Engineer: The target is a DUF4402 domain-containing protein from Marinomonas, possibly just one domain of it: MRSQKRAGLSAAFIALSISTPLSTYADVTESSSLDFGTVVVASNSSAQSLSVGYNGNVSYSSGIFPITEPTRAEFILTDYPNNQRVFLSSSVTTPNSSSTGYTVEQFTLTDLSVPAVITTDSSGGASFYVGGTLTTSGNSGYYGDTNYSITYRISINY

The starting minibinder is: MEELEFQASFNGFGLEIPDPDGDKGYLYMRLPLGPDITPERVEKALRKLLKKKGVDPKAKIDLKVEGDVLDVIIELDAKNRKKYKVRRLKQ

Here is the predicted structure of the unmutated complex.
């Protein structure tokens, strides 16, 4: 057997190179959730808001008082192409919250804070944060002491 | 393109602070106890909020630990308001 006749060297080399870029799945993991904390609505005669930026900045209108610290969401990308630009966008399809218990009013997620683009590392990984703006109804209605949740979407395009 | 759905979760409650001429004399809330929800932290936060809103600095805040919850009554000093009452926090 001649070592040059191992053109399998070049075929095996090419085949290994080709098989390396194929990924069966890219994955997104939520490592922490978007959590506005325990929120006191001290006034609801006008709309009140609480904002968390993807950079971690937190702001409140005067009628909102935090009992606990709000936190931004964190997402982890794995098994993406290496050094890949990834475009992010977000949407709120059902802007009103739901609750597990009784309440007169619901909150609205009026905005999402997400980076427009990130780039994966040499291992196909990345992370990003998501914030948002929580807004009260502004109609003087009462907020029940219960758990609220709001569904939002992240779109990932690369 | 990939679209994924996630949940934002939070605990919320309302604290209705009556206007100066209103007939509301007390407010009530229940908070689940946790590492960041303690009687001392909650009272401090509520005092700061009431002060920012110009509510009577003599307002009484009654905090009571009942199992895994913190019951809170805020009594607003309202002269001649016999309709104000302390609501029973356990039922």
């Amino acid at each position: 057997m001649r070592s040059q006749k191992r053109a399998g060297l070049s075929a095996a080399f090419i085949a290994l190179s080709i098989s390396t870029p194929l990924s069966t799945y890219a994955d997104v993991t939520e490592s922490s959730s978007l959590d506005f904390g325990t929120v006191v609505v001290a006034s609801n005669s006008s709309a009140q808001s609480l904002s968390v930026g993807y950079n971690g900045n937190v702001s409140y209108s005067s009628g909102i008082f935090p009992i606990t610290e709000p936190t931004r969401a964190e997402f982890i990308l794995t098994d993406y192409p290496n050094n890949q630009r990834v475009f992010l966008s977000s949407s709120v399809t059902t802007p009103n919250s739901s609750s597990t218990g009784y309440t007169v009013e619901q909150f609205t997620l009026t905005d999402l804070s997400v980076p427009a683009v990130i780039t994966t590392d040499s291992s196909g990984g990345a992370s990003f944060y998501v914030g948002g703006t929580l807004t009260t109804s502004g109609n003087s209605g009462y907020y029940g002491d219960t758990n609220y949740s709001i569904t939002y979407r992240i779109s990932i395009n690369y | 393109m990939e679209e994924l759905e996630f949940q934002a979760s939070f605990n919320g409650f309302g604290l209705e602070i009556p206007d100066p001429d209103g007939d509301k004399g007390y407010l009530y809330m229940r908070l689940p106890l946790g590492p960041d929800i303690t009687p001392e932290r909650v009272e401090k936060a509520l005092r700061k909020l009431l002060k920012k809103k110009g509510v009577d600095p003599k307002a009484k805040i009654d905090l009571k630990v009942e199992g895994d919850v913190l019951d809170v009554i805020i009594e607003l000093d309202a002269k001649n308001r016999k309709k104000y009452k302390v609501r029973r926090l356990k039922q």

Analyst: Every structure here, and every gain, loss or lack of change in binding, is a computational estimate rather than a measurement.

Engineer: Trial 1 makes F6L and G14K in the binder's first strand. What happens?

Analyst: Predicted affinity decreases, so the starting design remains the parent. Neither version is placed reliably on the target, so contacts cannot explain the drop.

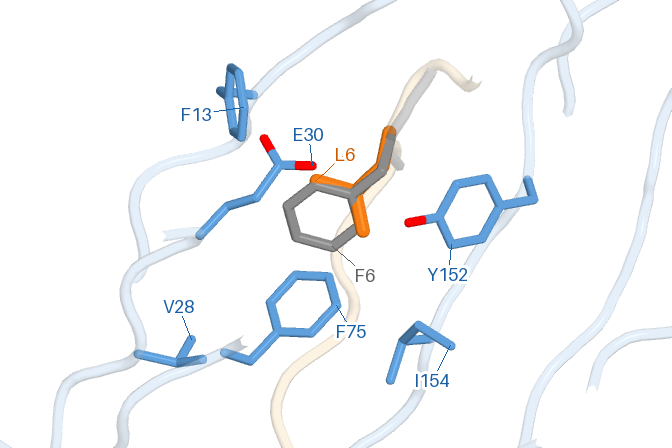
F6L near target Phe75, Tyr152 and Ile154, with the old side chain gray, the new one orange and target residues blue. Throughout, dashed lines are the polar contacts of just the one model drawn; the text counts only contacts that most of the models share.

Engineer: Trial 2 pairs I17L, in a loop, with K53N, in the first helix.

Analyst: Predicted binding is about the same, and neither is kept. How the binder sits remains uncertain.

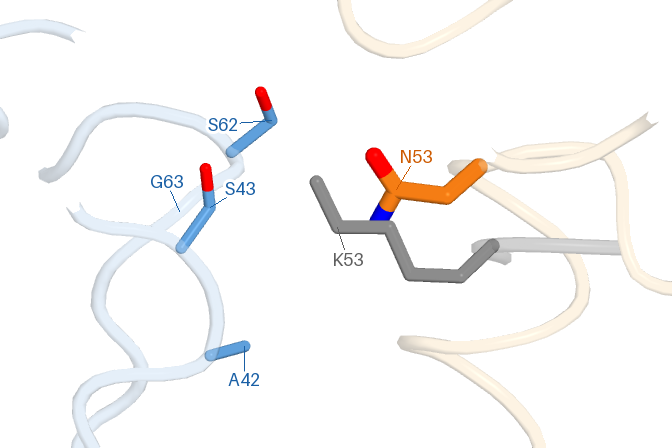
K53N with target Ala42, Ser43, Ser62 and Gly63.

Engineer: What about trial 3, F13Y in the first strand and L49F in the helix?

Analyst: This is expected to be a stronger binder and becomes the parent. A credible binding mode emerges. Binder Tyr13 lies against target Thr38 and Asp145, its backbone hydrogen-bonding to target Val39 and Val41, while binder Phe49 meets target Ala42 and Phe65. Tyrosine may suit polar neighbours and phenylalanine a hydrophobic patch, but their contributions cannot be separated.

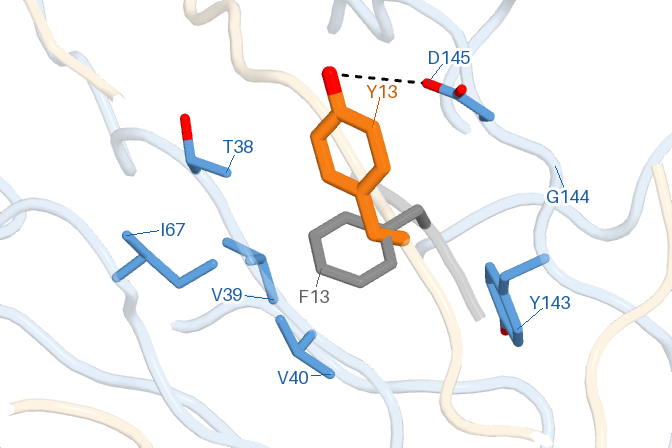
F13Y with target Thr38, Val39, Val40 and Asp145.

Engineer: Trial 4 introduces L4D and F10H, both in the first strand.

Analyst: Predicted affinity decreases sharply, the binding mode becomes uncertain again, and both are discarded. In the parent, Leu4 touches target Val28, and Phe10 nestles among target Phe36, Phe107, Leu134, Tyr148 and Ile150. Charged or polar replacements probably fit these oily surroundings poorly, though either mutation could be responsible.

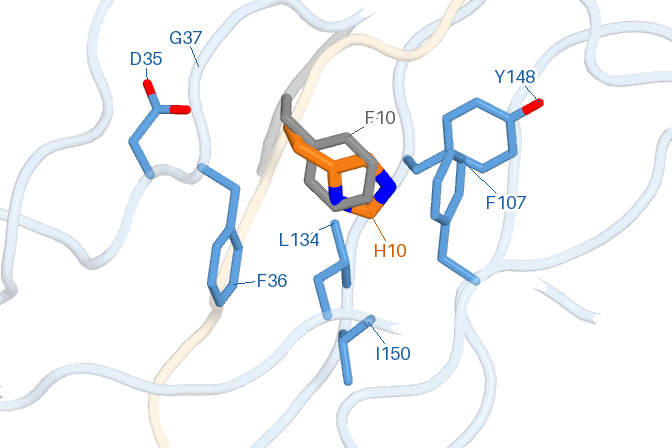
F10H among target Phe36, Phe107, Leu134, Tyr148 and Ile150.

Engineer: Trial 5 is K53N alone.

Analyst: It ranks higher and is carried forward. Binder Lys53 only grazed target Ser62, whereas Asn53 rests against it and hydrogen-bonds to its backbone. Binder Phe49 now reaches that serine too. A short amide plausibly suits this loop better than a long, flexible lysine. The same mutation may have shown no benefit in trial 2 because that design lacked a settled interface.

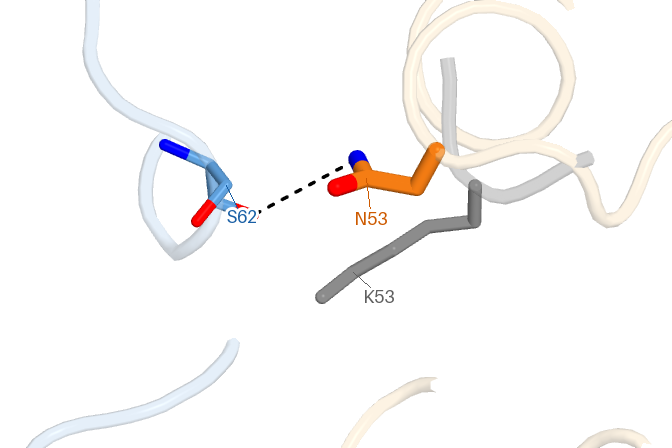
K53N beside target Ser62.

Engineer: How does trial 6 fare, with F6G and the loop mutation K90R?

Analyst: Predicted binding is essentially unchanged, so the parent stays. Binder Gly6 gives up the ring's contacts with target Glu30, Phe75, Tyr152 and Ile154, but keeps the backbone bond to Tyr152. Binder Leu4 picks up target Phe75, Ile154 and Ile156, perhaps compensating. Neither residue at binder position 90 engages the target consistently.

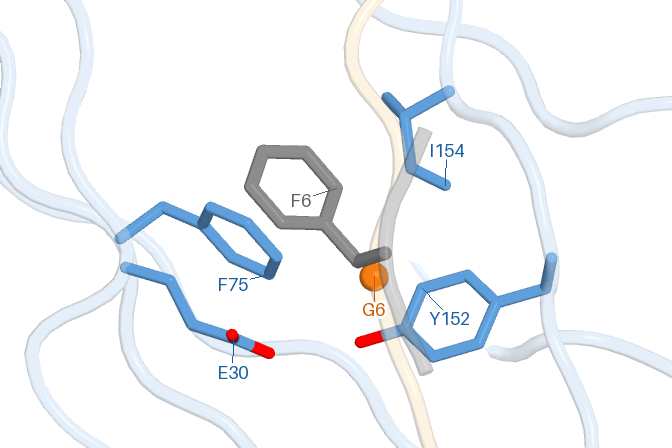
F6G with target Glu30, Phe75, Tyr152 and Ile154.

Engineer: Trial 7 puts S9R in the first strand.

Analyst: It ranks about level and is not adopted. Serine and arginine both bond through their backbone to target Leu34 and Phe36, which suggests the main chain does the work here.

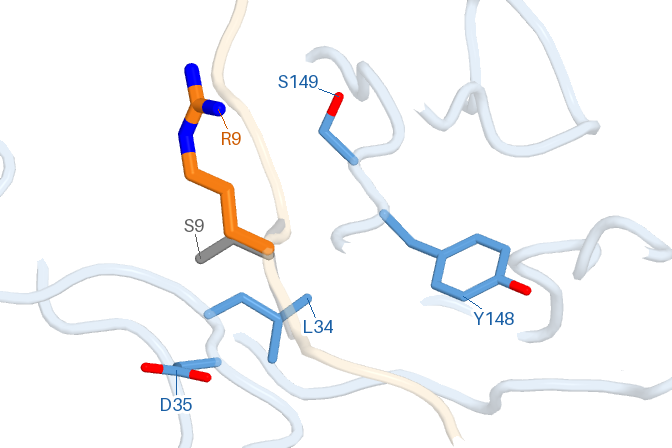
S9R with target Leu34, Asp35, Tyr148 and Ser149.

Engineer: And trial 8, F6Y with R87Y in a loop?

Analyst: There is no clear change in predicted affinity, and the parent stands. Binder Tyr6 keeps the phenylalanine's partners, with no evident benefit from its hydroxyl. Binder Arg87 leaned on target Tyr142, while Tyr87 only brushes it and Gly141.

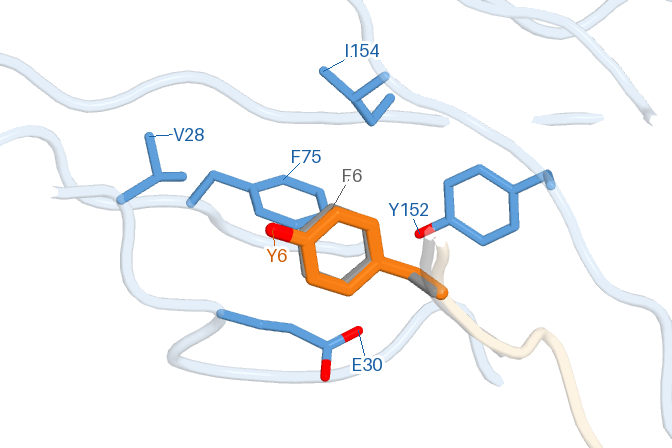
F6Y with target Val28, Glu30, Phe75, Tyr152 and Ile154.

Engineer: Trial 9 changes two loop residues, L15F and D36L.

Analyst: Predicted binding holds steady, so neither is retained. Binder Phe15 preserves leucine's contacts with target Val40 and Ala42 and adds Phe65, without apparent reward. Binder position 36 only skims target Thr68 either way.

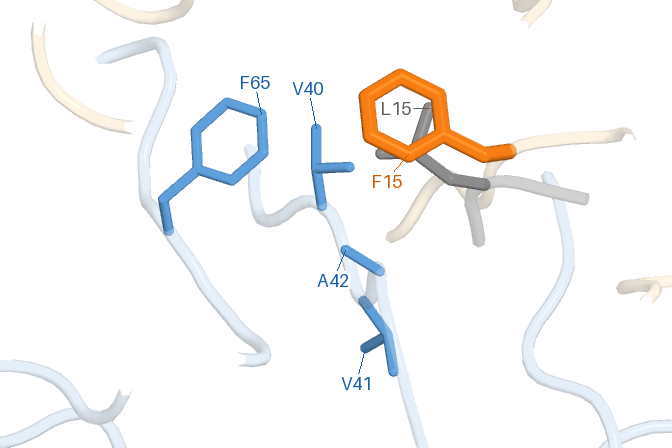
L15F with target Val40, Val41, Ala42 and Phe65.

Engineer: Trial 10 brings tyrosines into loops with M1Y and I37Y.

Analyst: This is expected to be a much weaker binder and is dropped. Binder Ile37 touched target Thr38; Tyr37 also hydrogen-bonds to it and reaches target Ile67 and Thr68. However, binder Val42 loses target Ile67, and binder Lys52 loses its bond to the target's Tyr60 backbone. Binder Tyr1 also sits more loosely on target Asn157 than methionine did. The ring at 37 may displace the helix, but neither mutation is tested alone.

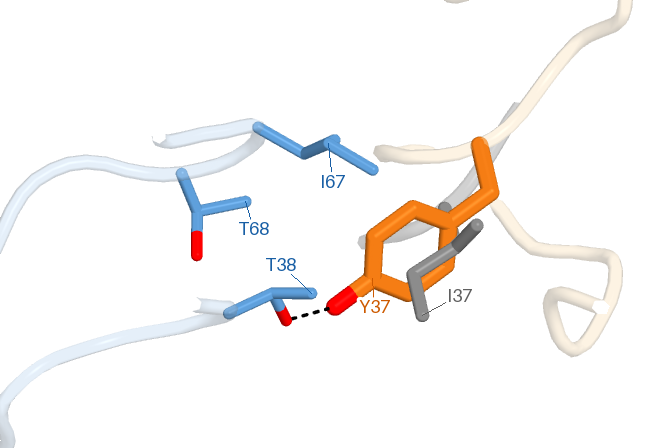
I37Y with target Thr38, Ile67 and Thr68.

Engineer: What do F6V and R87L do in trial 11?

Analyst: They leave predicted affinity much as it was, and are set aside. Binder Val6 loses target Ile154 but retains its other partners, and binder Leu4 again gains target Phe75. Binder Leu87 trades target Tyr142 for faint contact around Ser43.

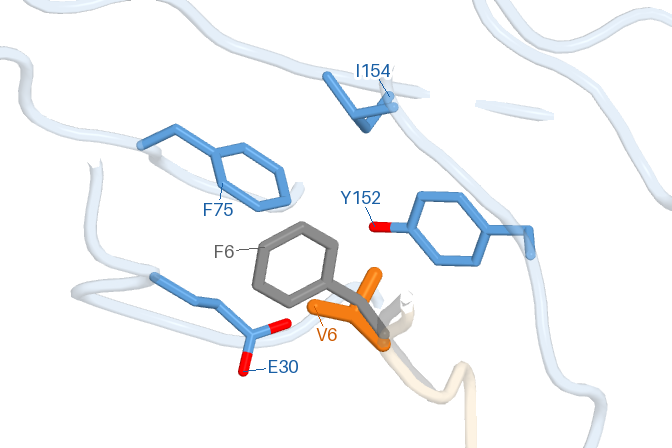
F6V with target Glu30, Phe75, Tyr152 and Ile154.

Engineer: Trial 12 combines E5M in the first strand with L46Q in the helix.

Analyst: Predicted binding is greatly reduced, and the parent is kept. Binder Met5 still touches target Thr151 but cannot form glutamate's salt bridge with target Arg153, and binder Gln7 loses its hold on Thr151. Binder Gln46 still meets target Phe65, now offering a polar amide where leucine was hydrophobic. Either mismatch could account for the loss.

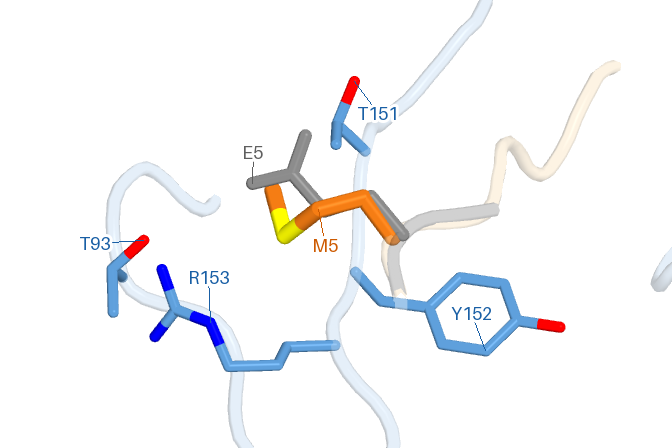
E5M with target Thr93, Thr151, Tyr152 and Arg153.

Engineer: Trial 13 is R87G by itself.

Analyst: The design ranks roughly where the parent does and does not replace it. Contact with target Tyr142 dwindles, so, as the tyrosine and leucine variants also suggest, binder Arg87 seems dispensable.

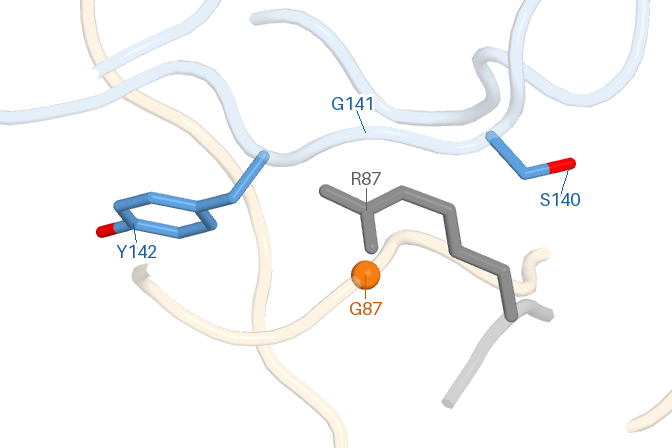
R87G with target Ser140, Gly141 and Tyr142, the old binder overlaid on the new pose.

Engineer: Trial 14 makes Y13L and N53M.

Analyst: It ranks far lower, and both are rejected. Binder Leu13 keeps tyrosine's contacts and adds target Val40, while binder Met53 touches target Ser62 without the hydrogen bond. Binder Glu3 also loses its salt bridge to target Arg153, and binder Val42 loses target Ile67. Losing the Ser62 bond fits the lesson of trial 5, but removing the aromatic ring may matter too.

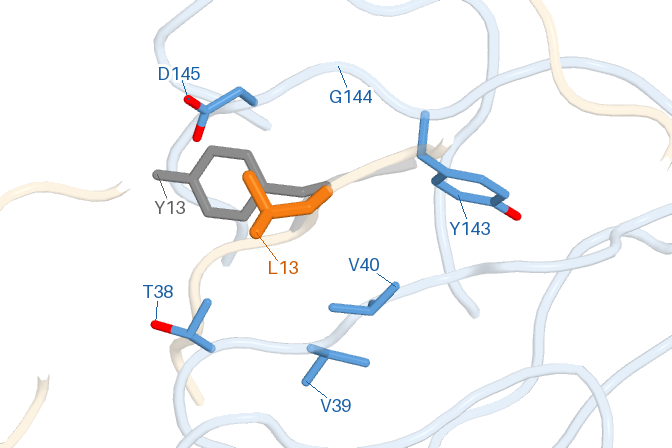
Y13L with target Thr38, Val39, Val40 and Asp145.

Engineer: Trial 15 replaces two glycines in the first strand, G12A and G14T.

Analyst: Predicted affinity increases, making this the parent. The glycines offered only backbone bonds, to target Thr146 and Tyr143 respectively. Binder Ala12 keeps its bond and sets a methyl group against target Phe107 and Tyr148. Binder Thr14 hydrogen-bonds to target Tyr143 and Asp145. Replacing flexible glycines may also steady the strand, although the gain belongs to the pair.

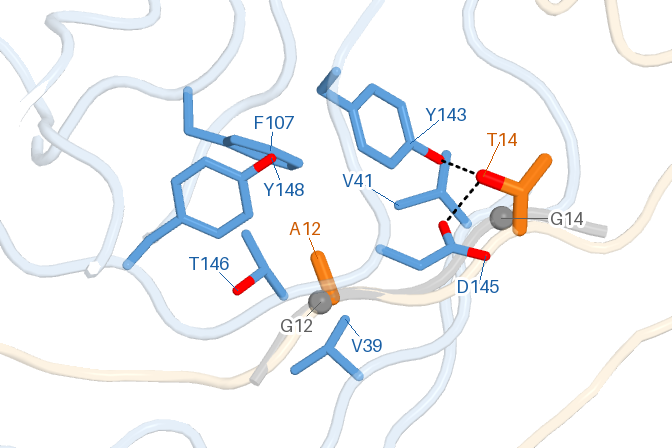
G12A and G14T with target Phe107, Tyr143, Asp145, Thr146 and Tyr148.

Engineer: Trial 16 tries M1D at the binder's tip, with F6G.

Analyst: Predicted binding shows little change, and the parent remains. Binder Asp1 contacts target Asn157, which methionine only grazed. Binder Gly6 again keeps just its backbone bond to target Tyr152, while binder Leu4 gains target Phe75 and Ile154.

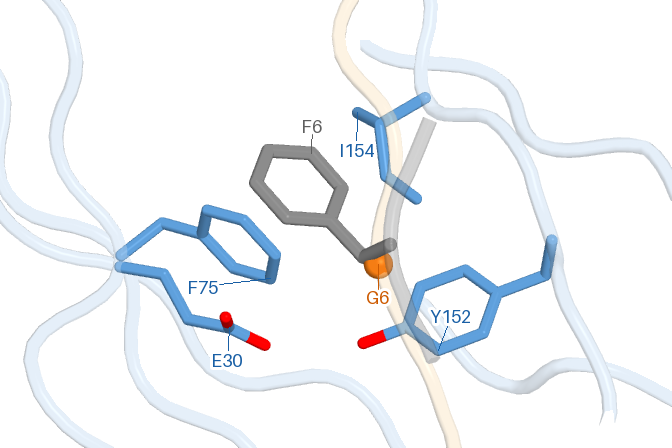
F6G with target Glu30, Phe75, Tyr152 and Ile154.

Engineer: Which design is best overall?

Analyst: The one from trial 15, carrying G12A, F13Y, G14T, L49F and K53N. It is expected to be a far stronger binder than the start: MEELEFQASFNAYTLEIPDPDGDKGYLYMRLPLGPDITPERVEKALRKFLKKNGVDPKAKIDLKVEGDVLDVIIELDAKNRKKYKVRRLKQ

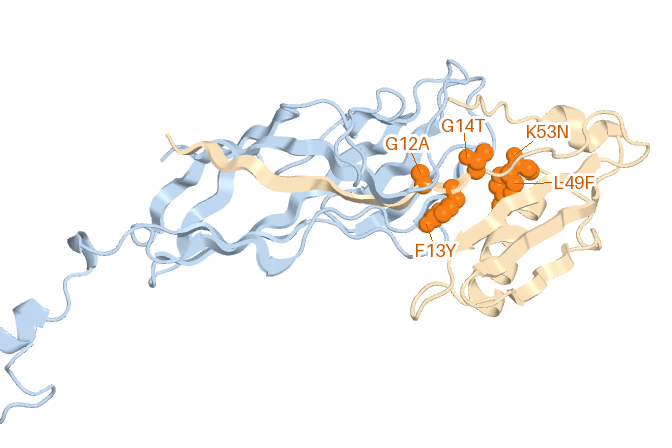
The final complex, with the target pale blue, the binder pale orange and side chains that differ from the start as orange spheres.

Engineer: What does this target want from a binder?

Analyst: The predictions favor a strand that pairs its backbone with two target segments, Leu34 to Val41 and Thr146 to Ile156. Along that binder strand, they favor hydrophobic Leu4, Phe10 in the aromatic-rich pocket, small Ala12, aromatic Tyr13 and hydrogen-bonding Thr14, with glutamates at 3 and 5 near target Arg153. On the binder's helix, they favor hydrophobic Leu46 and Phe49 against target Phe65, and Asn53 bonding to the target's Ser62 backbone.

Binder positions 6, 9 and 87 appear tolerant once the interface is established. The changes to avoid are polar residues at 4, 10 or 46, tyrosines at 1 or 37, and loss of Glu5, Tyr13 or Asn53. Those warnings come from paired mutations, so individual blame is uncertain, and of the retained mutations only K53N shows a predicted gain on its own.